# A nanobody against a Pyrobaculum HEPN protein

A lysine stands on one helix of the target, a HEPN domain-containing protein from Pyrobaculum, one turn from a glutamate. That helix and a neighbouring loop form much of the site where the binder, a nanobody, sits.

Target sequence: MTLFYDFLWEAVRRPRIIIEYANQIGINLPPPPEDFYMRLEYVAKAAKLILEIERDDSVFWRSRCIDAKRFYIEASQDLREMGIVLEDFNLC

Starting nanobody: QVQLVESGGGVVQPGRSLRLSCAASGSISSFNAIGWYRQAPGKQRELVASIINAGDRTNYADSVKGRFTISRDNSKNTMYLQMNSLKPEDTAVYYCYAYRLILSGGTIDDYELYWGQGTQVTVSS

Folding the sequences together gives this model.
Amino acid sequence: MTLFYDFLWEAVRRPRIIIEYANQIGINLPPPPEDFYMRLEYVAKAAKLILEIERDDSVFWRSRCIDAKRFYIEASQDLREMGIVLEDFNLC
Amino acid sequence: QVQLVESGGGVVQPGRSLRLSCAASGSISSFNAIGWYRQAPGKQRELVASIINAGDRTNYADSVKGRFTISRDNSKNTMYLQMNSLKPEDTAVYYCYAYRLILSGGTIDDYELYWGQGTQVTVSS
Repeated sequence: MTLFYDFLWEAVRRPRIIIEYANQIGINLPPPPEDFYMRLEYVAKAAKLILEIERDDSVFWRSRCIDAKRFYIEASQDLREMGIVLEDFNLC
Repeated sequence: QVQLVESGGGVVQPGRSLRLSCAASGSISSFNAIGWYRQAPGKQRELVASIINAGDRTNYADSVKGRFTISRDNSKNTMYLQMNSLKPEDTAVYYCYAYRLILSGGTIDDYELYWGQGTQVTVSS
């Protein structure tokens, strides 16, 4: 398990950590929803935006992209049960 | 779709100033944030400065605080980066960016992210 994958799952529980991270890189995220499945969608979409804005195709960025893709696929499977369909994660 | 075009880069001696401009093909007042990133050879891409449209709040990287000032002119759909007291470590390609969130029910439905093509800033003796 990698640090960024674990960070994204923690952000579902504690959205402040991804909000603070996003602020440091020039992204102002809306307030997180209280519902667990809405938070899952929130974190999945925030992760994609973060990866796009930080993109430099380095080994470190690619490692984080792979972690985010894994999270995104798992979140997408869970969200489908609630009738929410995410766009494909095609950054890597 | 919105296009962003940077200008104002160049080669200058340390201690001099440059002003970068980023002209947008559409309204910049609708973006959630606008700003500048830079990337030097062999380094990771980093935020330089941003304006968060709600409340007009600005962010700066620690390395540029007090030397750089970001601003915007909504009537001209242009944002600016005034770079004073330039140092060799400021040498990089500077990219403007802008994003818009599309919200539904208090969550992110989608987003639009735009980048300029970059402008080179070189600070050398």

All structures and outcomes here are computed predictions about the interface, not measurements. Numbering runs sequentially along each chain, without an antibody scheme. Changes are made to the binder's parent sequence, the best design so far, and lie in its CDR3 loop unless noted.

## Serine in place of Thr107, valine in place of Ile108

Predicted binding with Ser107 and Val108 worsens sharply. Thr107 only grazes the target, while Ile108 rests on the target's Pro30, Tyr42 and Lys45. With both shortened, no reliable pose emerges, and neither change can be blamed alone.

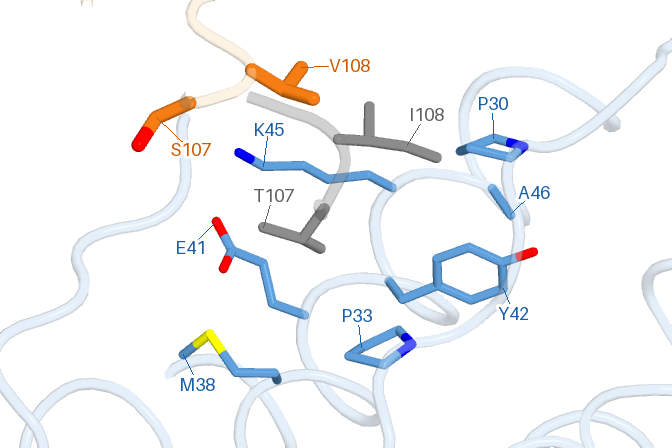
Ser107 and Val108 (orange, old side chains gray), overlaid on the parent pose near the target's Pro30, Tyr42 and Lys45 (blue). In every panel, a dashed line is a polar contact in that particular model; a bond that most other predictions lack is treated as absent in the text.

## Glycine in place of Tyr111

Carrying Gly111, the nanobody is predicted to bind far more weakly. Tyr111 lies against the target's Lys48, Leu49 and Glu52, hydrogen-bonding to the last. Glycine has no side chain for either job, and the model finds no convincing complex.

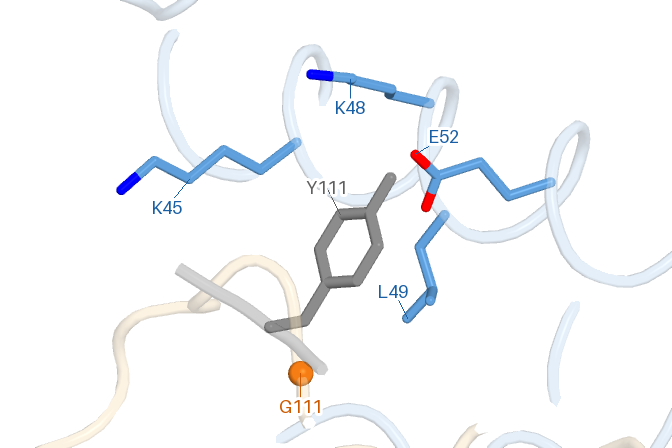
Gly111 with the target's Lys48, Leu49 and Glu52.

## Tyrosine in place of Thr107, phenylalanine in place of Ile108

With Tyr107 and Phe108, computed binding improves, and this becomes the parent sequence. Where threonine barely reached, Tyr107 packs against the target's Pro33, Met38 and Glu41 and adds hydrogen bonds. Phe108 keeps isoleucine's contacts and reaches the target's Ala46. The rings probably fill this largely nonpolar patch better, though their contributions cannot be separated. The binder's Asp109 also gains a salt bridge to the target's Lys45.

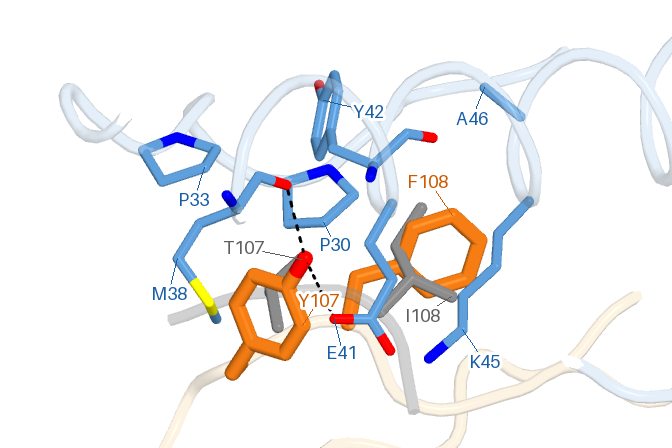
Tyr107 and Phe108 with the target's Pro30, Pro33, Met38, Tyr42 and Ala46.

## Lysine in place of Asp109

With Lys109, predicted binding rises steeply, and the change is kept. Aspartate pairs with the target's Lys45, whereas lysine packs against the target's Glu41 and forms a salt bridge there, retaining the backbone hydrogen bond to Lys45. Either charge finds a partner, but the longer side chain adds packing, which may explain the gain.

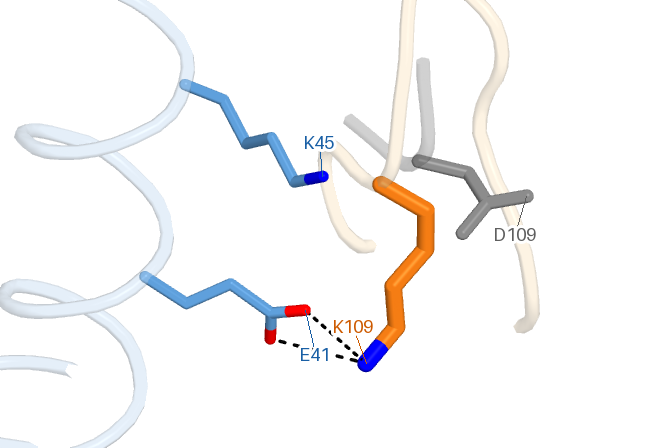
Lys109 with the target's Glu41 and Lys45.

## Leucine in place of Phe108, tryptophan in place of Lys109

The Leu108 and Trp109 design shows greatly reduced binding in the model. Leucine only skims the target's Pro30, Tyr42, Lys45 and Ala46, where phenylalanine sits snugly. Tryptophan keeps the backbone bond but loses the target's Glu41. Either loss could matter.

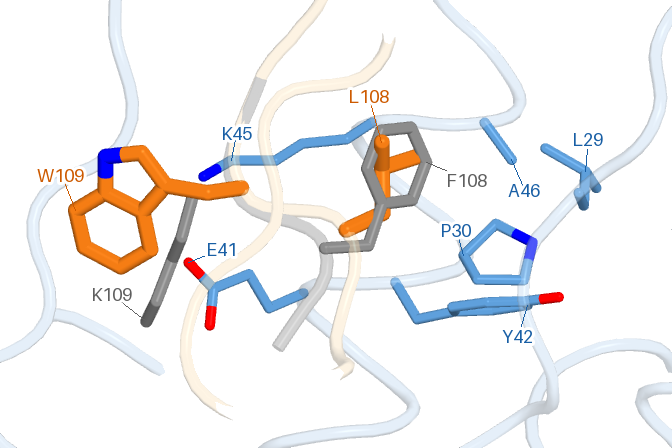
Leu108 and Trp109 with the target's Pro30, Glu41, Tyr42 and Lys45.

## Serine in place of Lys109

Given Ser109, the model expects diminished binding. Short and uncharged, serine hardly reaches the target's Glu41 or Lys45. The binder's Asp110 picks up a salt bridge to Lys45, apparently too little compensation.

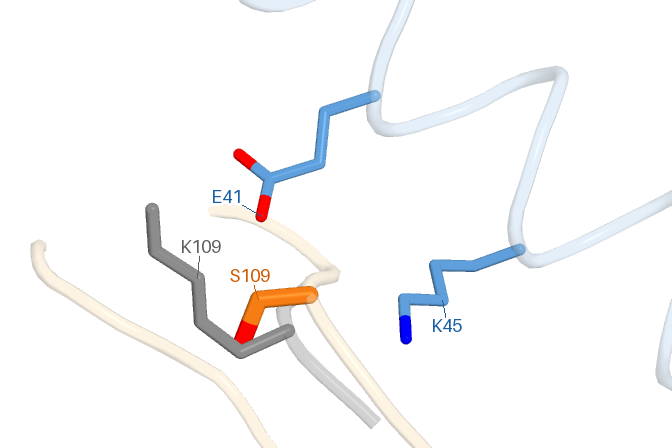
Ser109 with the target's Glu41 and Lys45.

## Tryptophan in place of Phe108, arginine in place of Tyr111

Modelled binding with Trp108 and Arg111 worsens greatly, leaving no trustworthy pose. Tryptophan may crowd the space beside the target's Tyr42, and arginine lacks the ring that covers the target's Leu49. Neither explanation is tested separately.

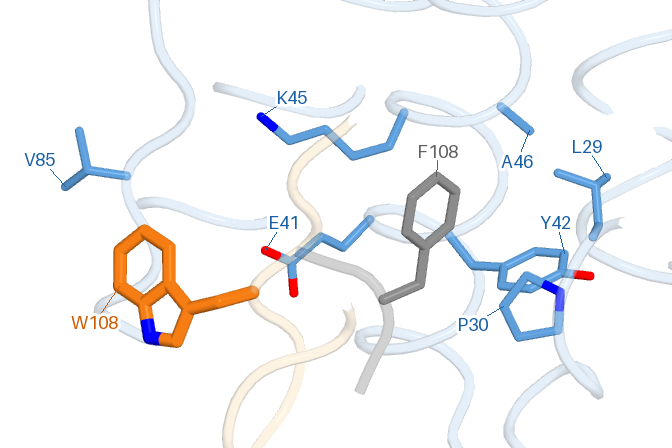
Trp108, overlaid on the parent pose, with the target's Pro30, Tyr42, Lys45 and Ala46.

## Alanine in place of Tyr111

Carrying Ala111, the nanobody is expected to be a much weaker binder. Of tyrosine's target partners, alanine keeps only Leu49. The binder's Tyr97 and Leu113 also lose packing, suggesting that residue 111 helps seat its neighbours.

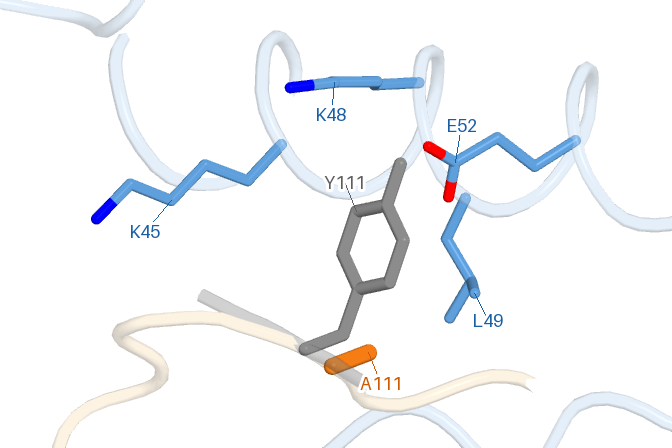
Ala111 with the target's Lys48, Leu49 and Glu52.

## Leucine in place of Tyr111

With Leu111, predicted binding suffers badly, and no dependable pose is found. Leucine offers nonpolar bulk but neither a flat ring nor a hydrogen bond to the target's Glu52, so bulk alone seems insufficient.

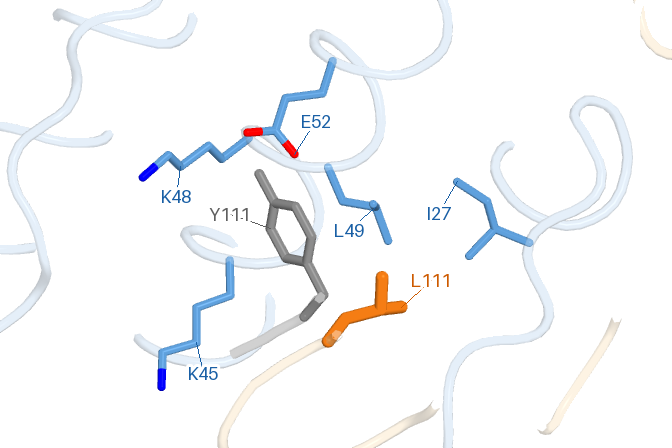
Leu111 with the target's Lys48, Leu49 and Glu52.

## Phenylalanine in place of Tyr107, isoleucine in place of Phe108

With Phe107 and Ile108, computed binding falls steeply, and the complex becomes uncertain. In the parent sequence, Tyr107 now simply packs on the target's Pro33 and Met38, as phenylalanine might, and isoleucine sat at 108 in the starting design. The contacts do not explain so large a drop.

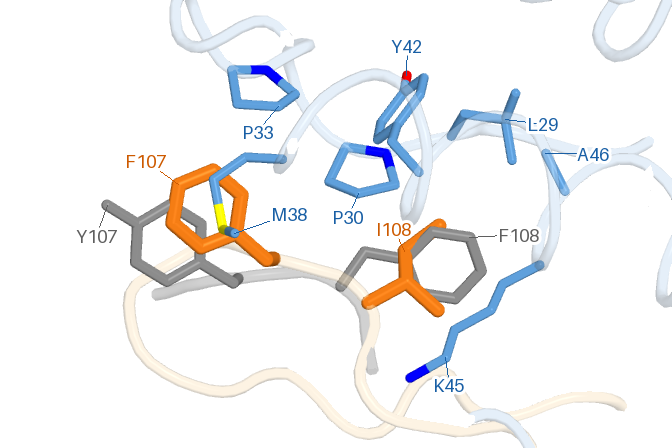
Phe107 and Ile108 with the target's Pro30, Pro33, Met38 and Tyr42.

## Histidine in place of Leu103

The His103 design shows reduced predicted binding. Both side chains lie against the target's Pro30, so the contacts give no clear reason, though a polar ring may suit proline less well.

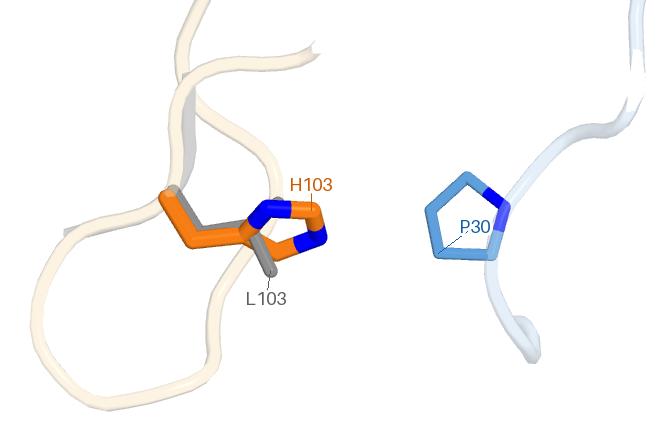
His103 with the target's Pro30.

## Tyrosine in place of Arg57, isoleucine in place of Leu113

Given Tyr57 and Ile113, the model expects weaker binding. In CDR2, Arg57 brushes the target's Asn28, while tyrosine makes no lasting contact. Ile113 keeps the target's Glu52 and Ile53 but loses Leu49. Either change could be responsible.

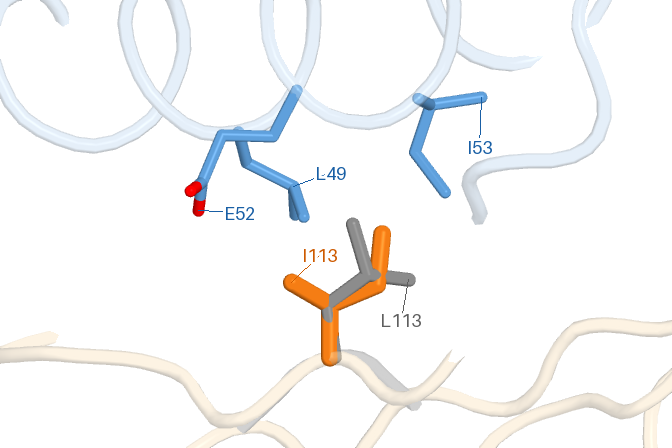
Ile113 with the target's Leu49, Glu52 and Ile53.

## Leucine in place of Tyr99

Predicted binding with Leu99 improves, giving a new parent sequence. Tyrosine packs on the target's Ile27 and hydrogen-bonds to its Asn28 backbone. Leucine gives up that bond but touches both Ile27 and the target's Leu49, a nonpolar pair it plausibly fits better. The binder's Tyr97 gains packing on the target's Gly26, while Leu113 loses Leu49.

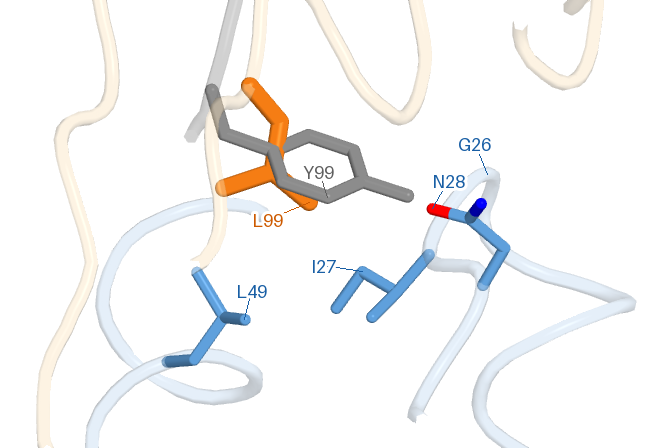
Leu99 with the target's Ile27, Asn28 and Leu49.

## Histidine in place of Asn32, arginine in place of Leu99

Carrying His32 and Arg99, the nanobody is predicted to bind far more weakly, with no credible pose. Asn32, in CDR1, scarcely meets the target's Asn28. Arginine would put a charge between the target's Ile27 and Leu49, a likely cost, though histidine may contribute.

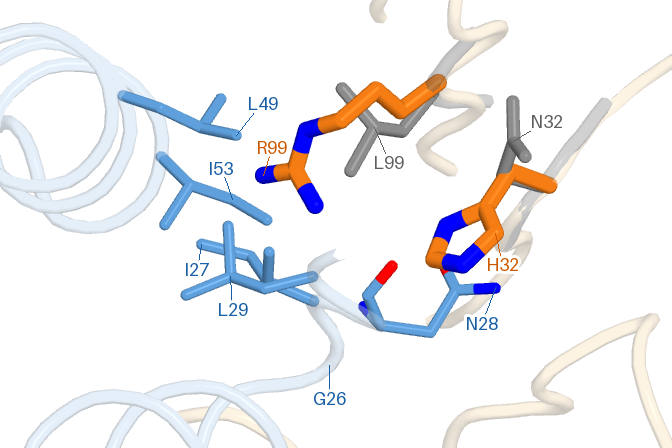
His32 and Arg99, overlaid on the parent pose, with the target's Ile27, Asn28 and Leu49.

## Asparagine in place of Ala33, histidine in place of Tyr111

With Asn33 and His111, modelled binding improves, and both are carried forward. In CDR1, alanine barely reaches the target's Gly26, whereas asparagine hydrogen-bonds to the target's backbone at Gly26 and Asn28 and packs on Ile27. His111 loses the target's Lys48 but keeps Leu49 and the bond to Glu52, so a smaller polar ring seems tolerated. The binder's Leu101 loses the target's Pro30. The gain belongs to the pair.

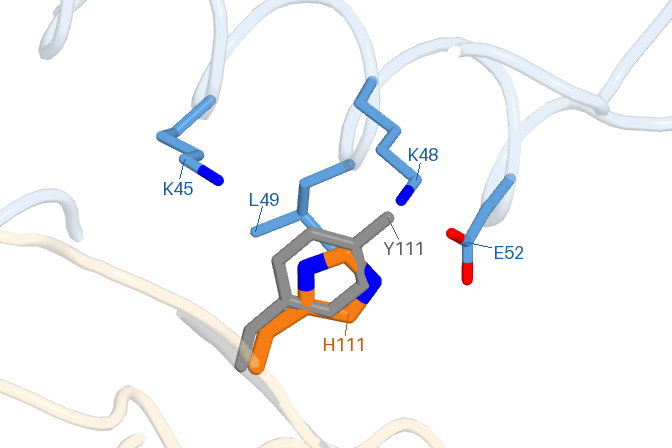
His111 with the target's Lys48, Leu49 and Glu52.

## Valine in place of Ser50, methionine in place of Phe108

With Val50 and Met108, predicted binding falls sharply. Of phenylalanine's target partners, methionine keeps only Lys45. In CDR2, valine loses serine's faint touch on the target's Gly26, and the binder's Asn33 and Asn59 each lose a hydrogen bond. Either change could have loosened the interface.

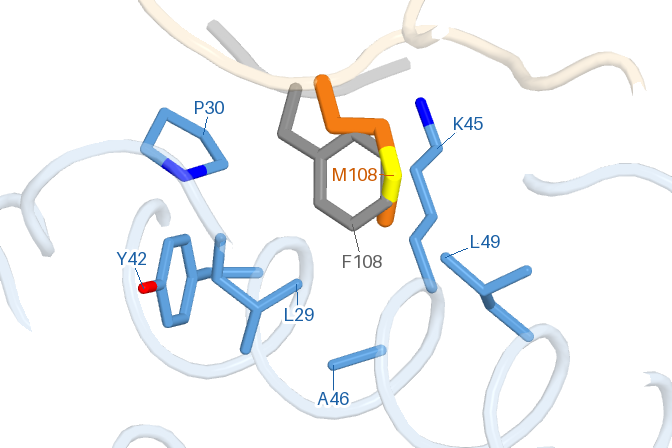
Met108 with the target's Leu29, Pro30, Tyr42, Lys45 and Ala46.

## Histidine in place of Lys109

The His109 design shows reduced computed binding. The backbone bond to the target's Lys45 survives, but the packing and salt bridge with its Glu41 disappear, probably because histidine is shorter and mostly neutral.

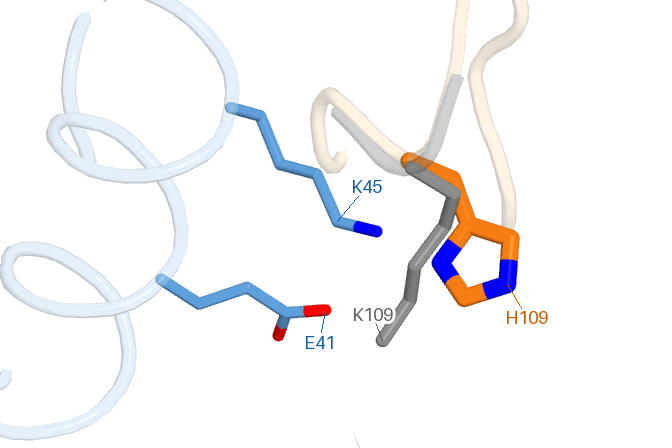
His109 with the target's Glu41 and Lys45.

## What this target wants from a binder

The best design carries Asn33, Leu99, Tyr107, Phe108, Lys109 and His111. Its interface is confidently modelled, and it is predicted to bind far better than the start.

Final nanobody: QVQLVESGGGVVQPGRSLRLSCAASGSISSFNNIGWYRQAPGKQRELVASIINAGDRTNYADSVKGRFTISRDNSKNTMYLQMNSLKPEDTAVYYCYALRLILSGGYFKDHELYWGQGTQVTVSS

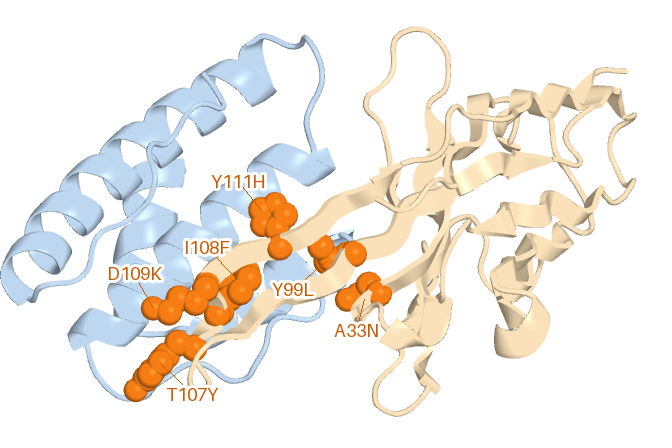
The final complex, target pale blue and binder pale orange, with changed side chains as orange spheres.

Along the target's helix, the predictions favor Tyr107 against Pro33 and Met38, Phe108 among Leu29, Pro30, Tyr42 and Ala46, and a long, positive Lys109 reaching Glu41. Binder position 111 appears to need a ring that covers the target's Leu49 and hydrogen-bonds to Glu52.

At the target's loop, they favor nonpolar Leu99 against Ile27, with Asn33 joining the binder's Tyr37, Asn59 and Tyr97 in bonding to exposed backbone in and beside that loop. The binder's Leu113 and Trp115 cover the target's Ile53.

The predictions argue against glycine, alanine or leucine at 111, and against short or neutral residues at 109. Replacing Phe108 or putting a charge at 99 also looks unfavorable, though that evidence comes only from paired changes.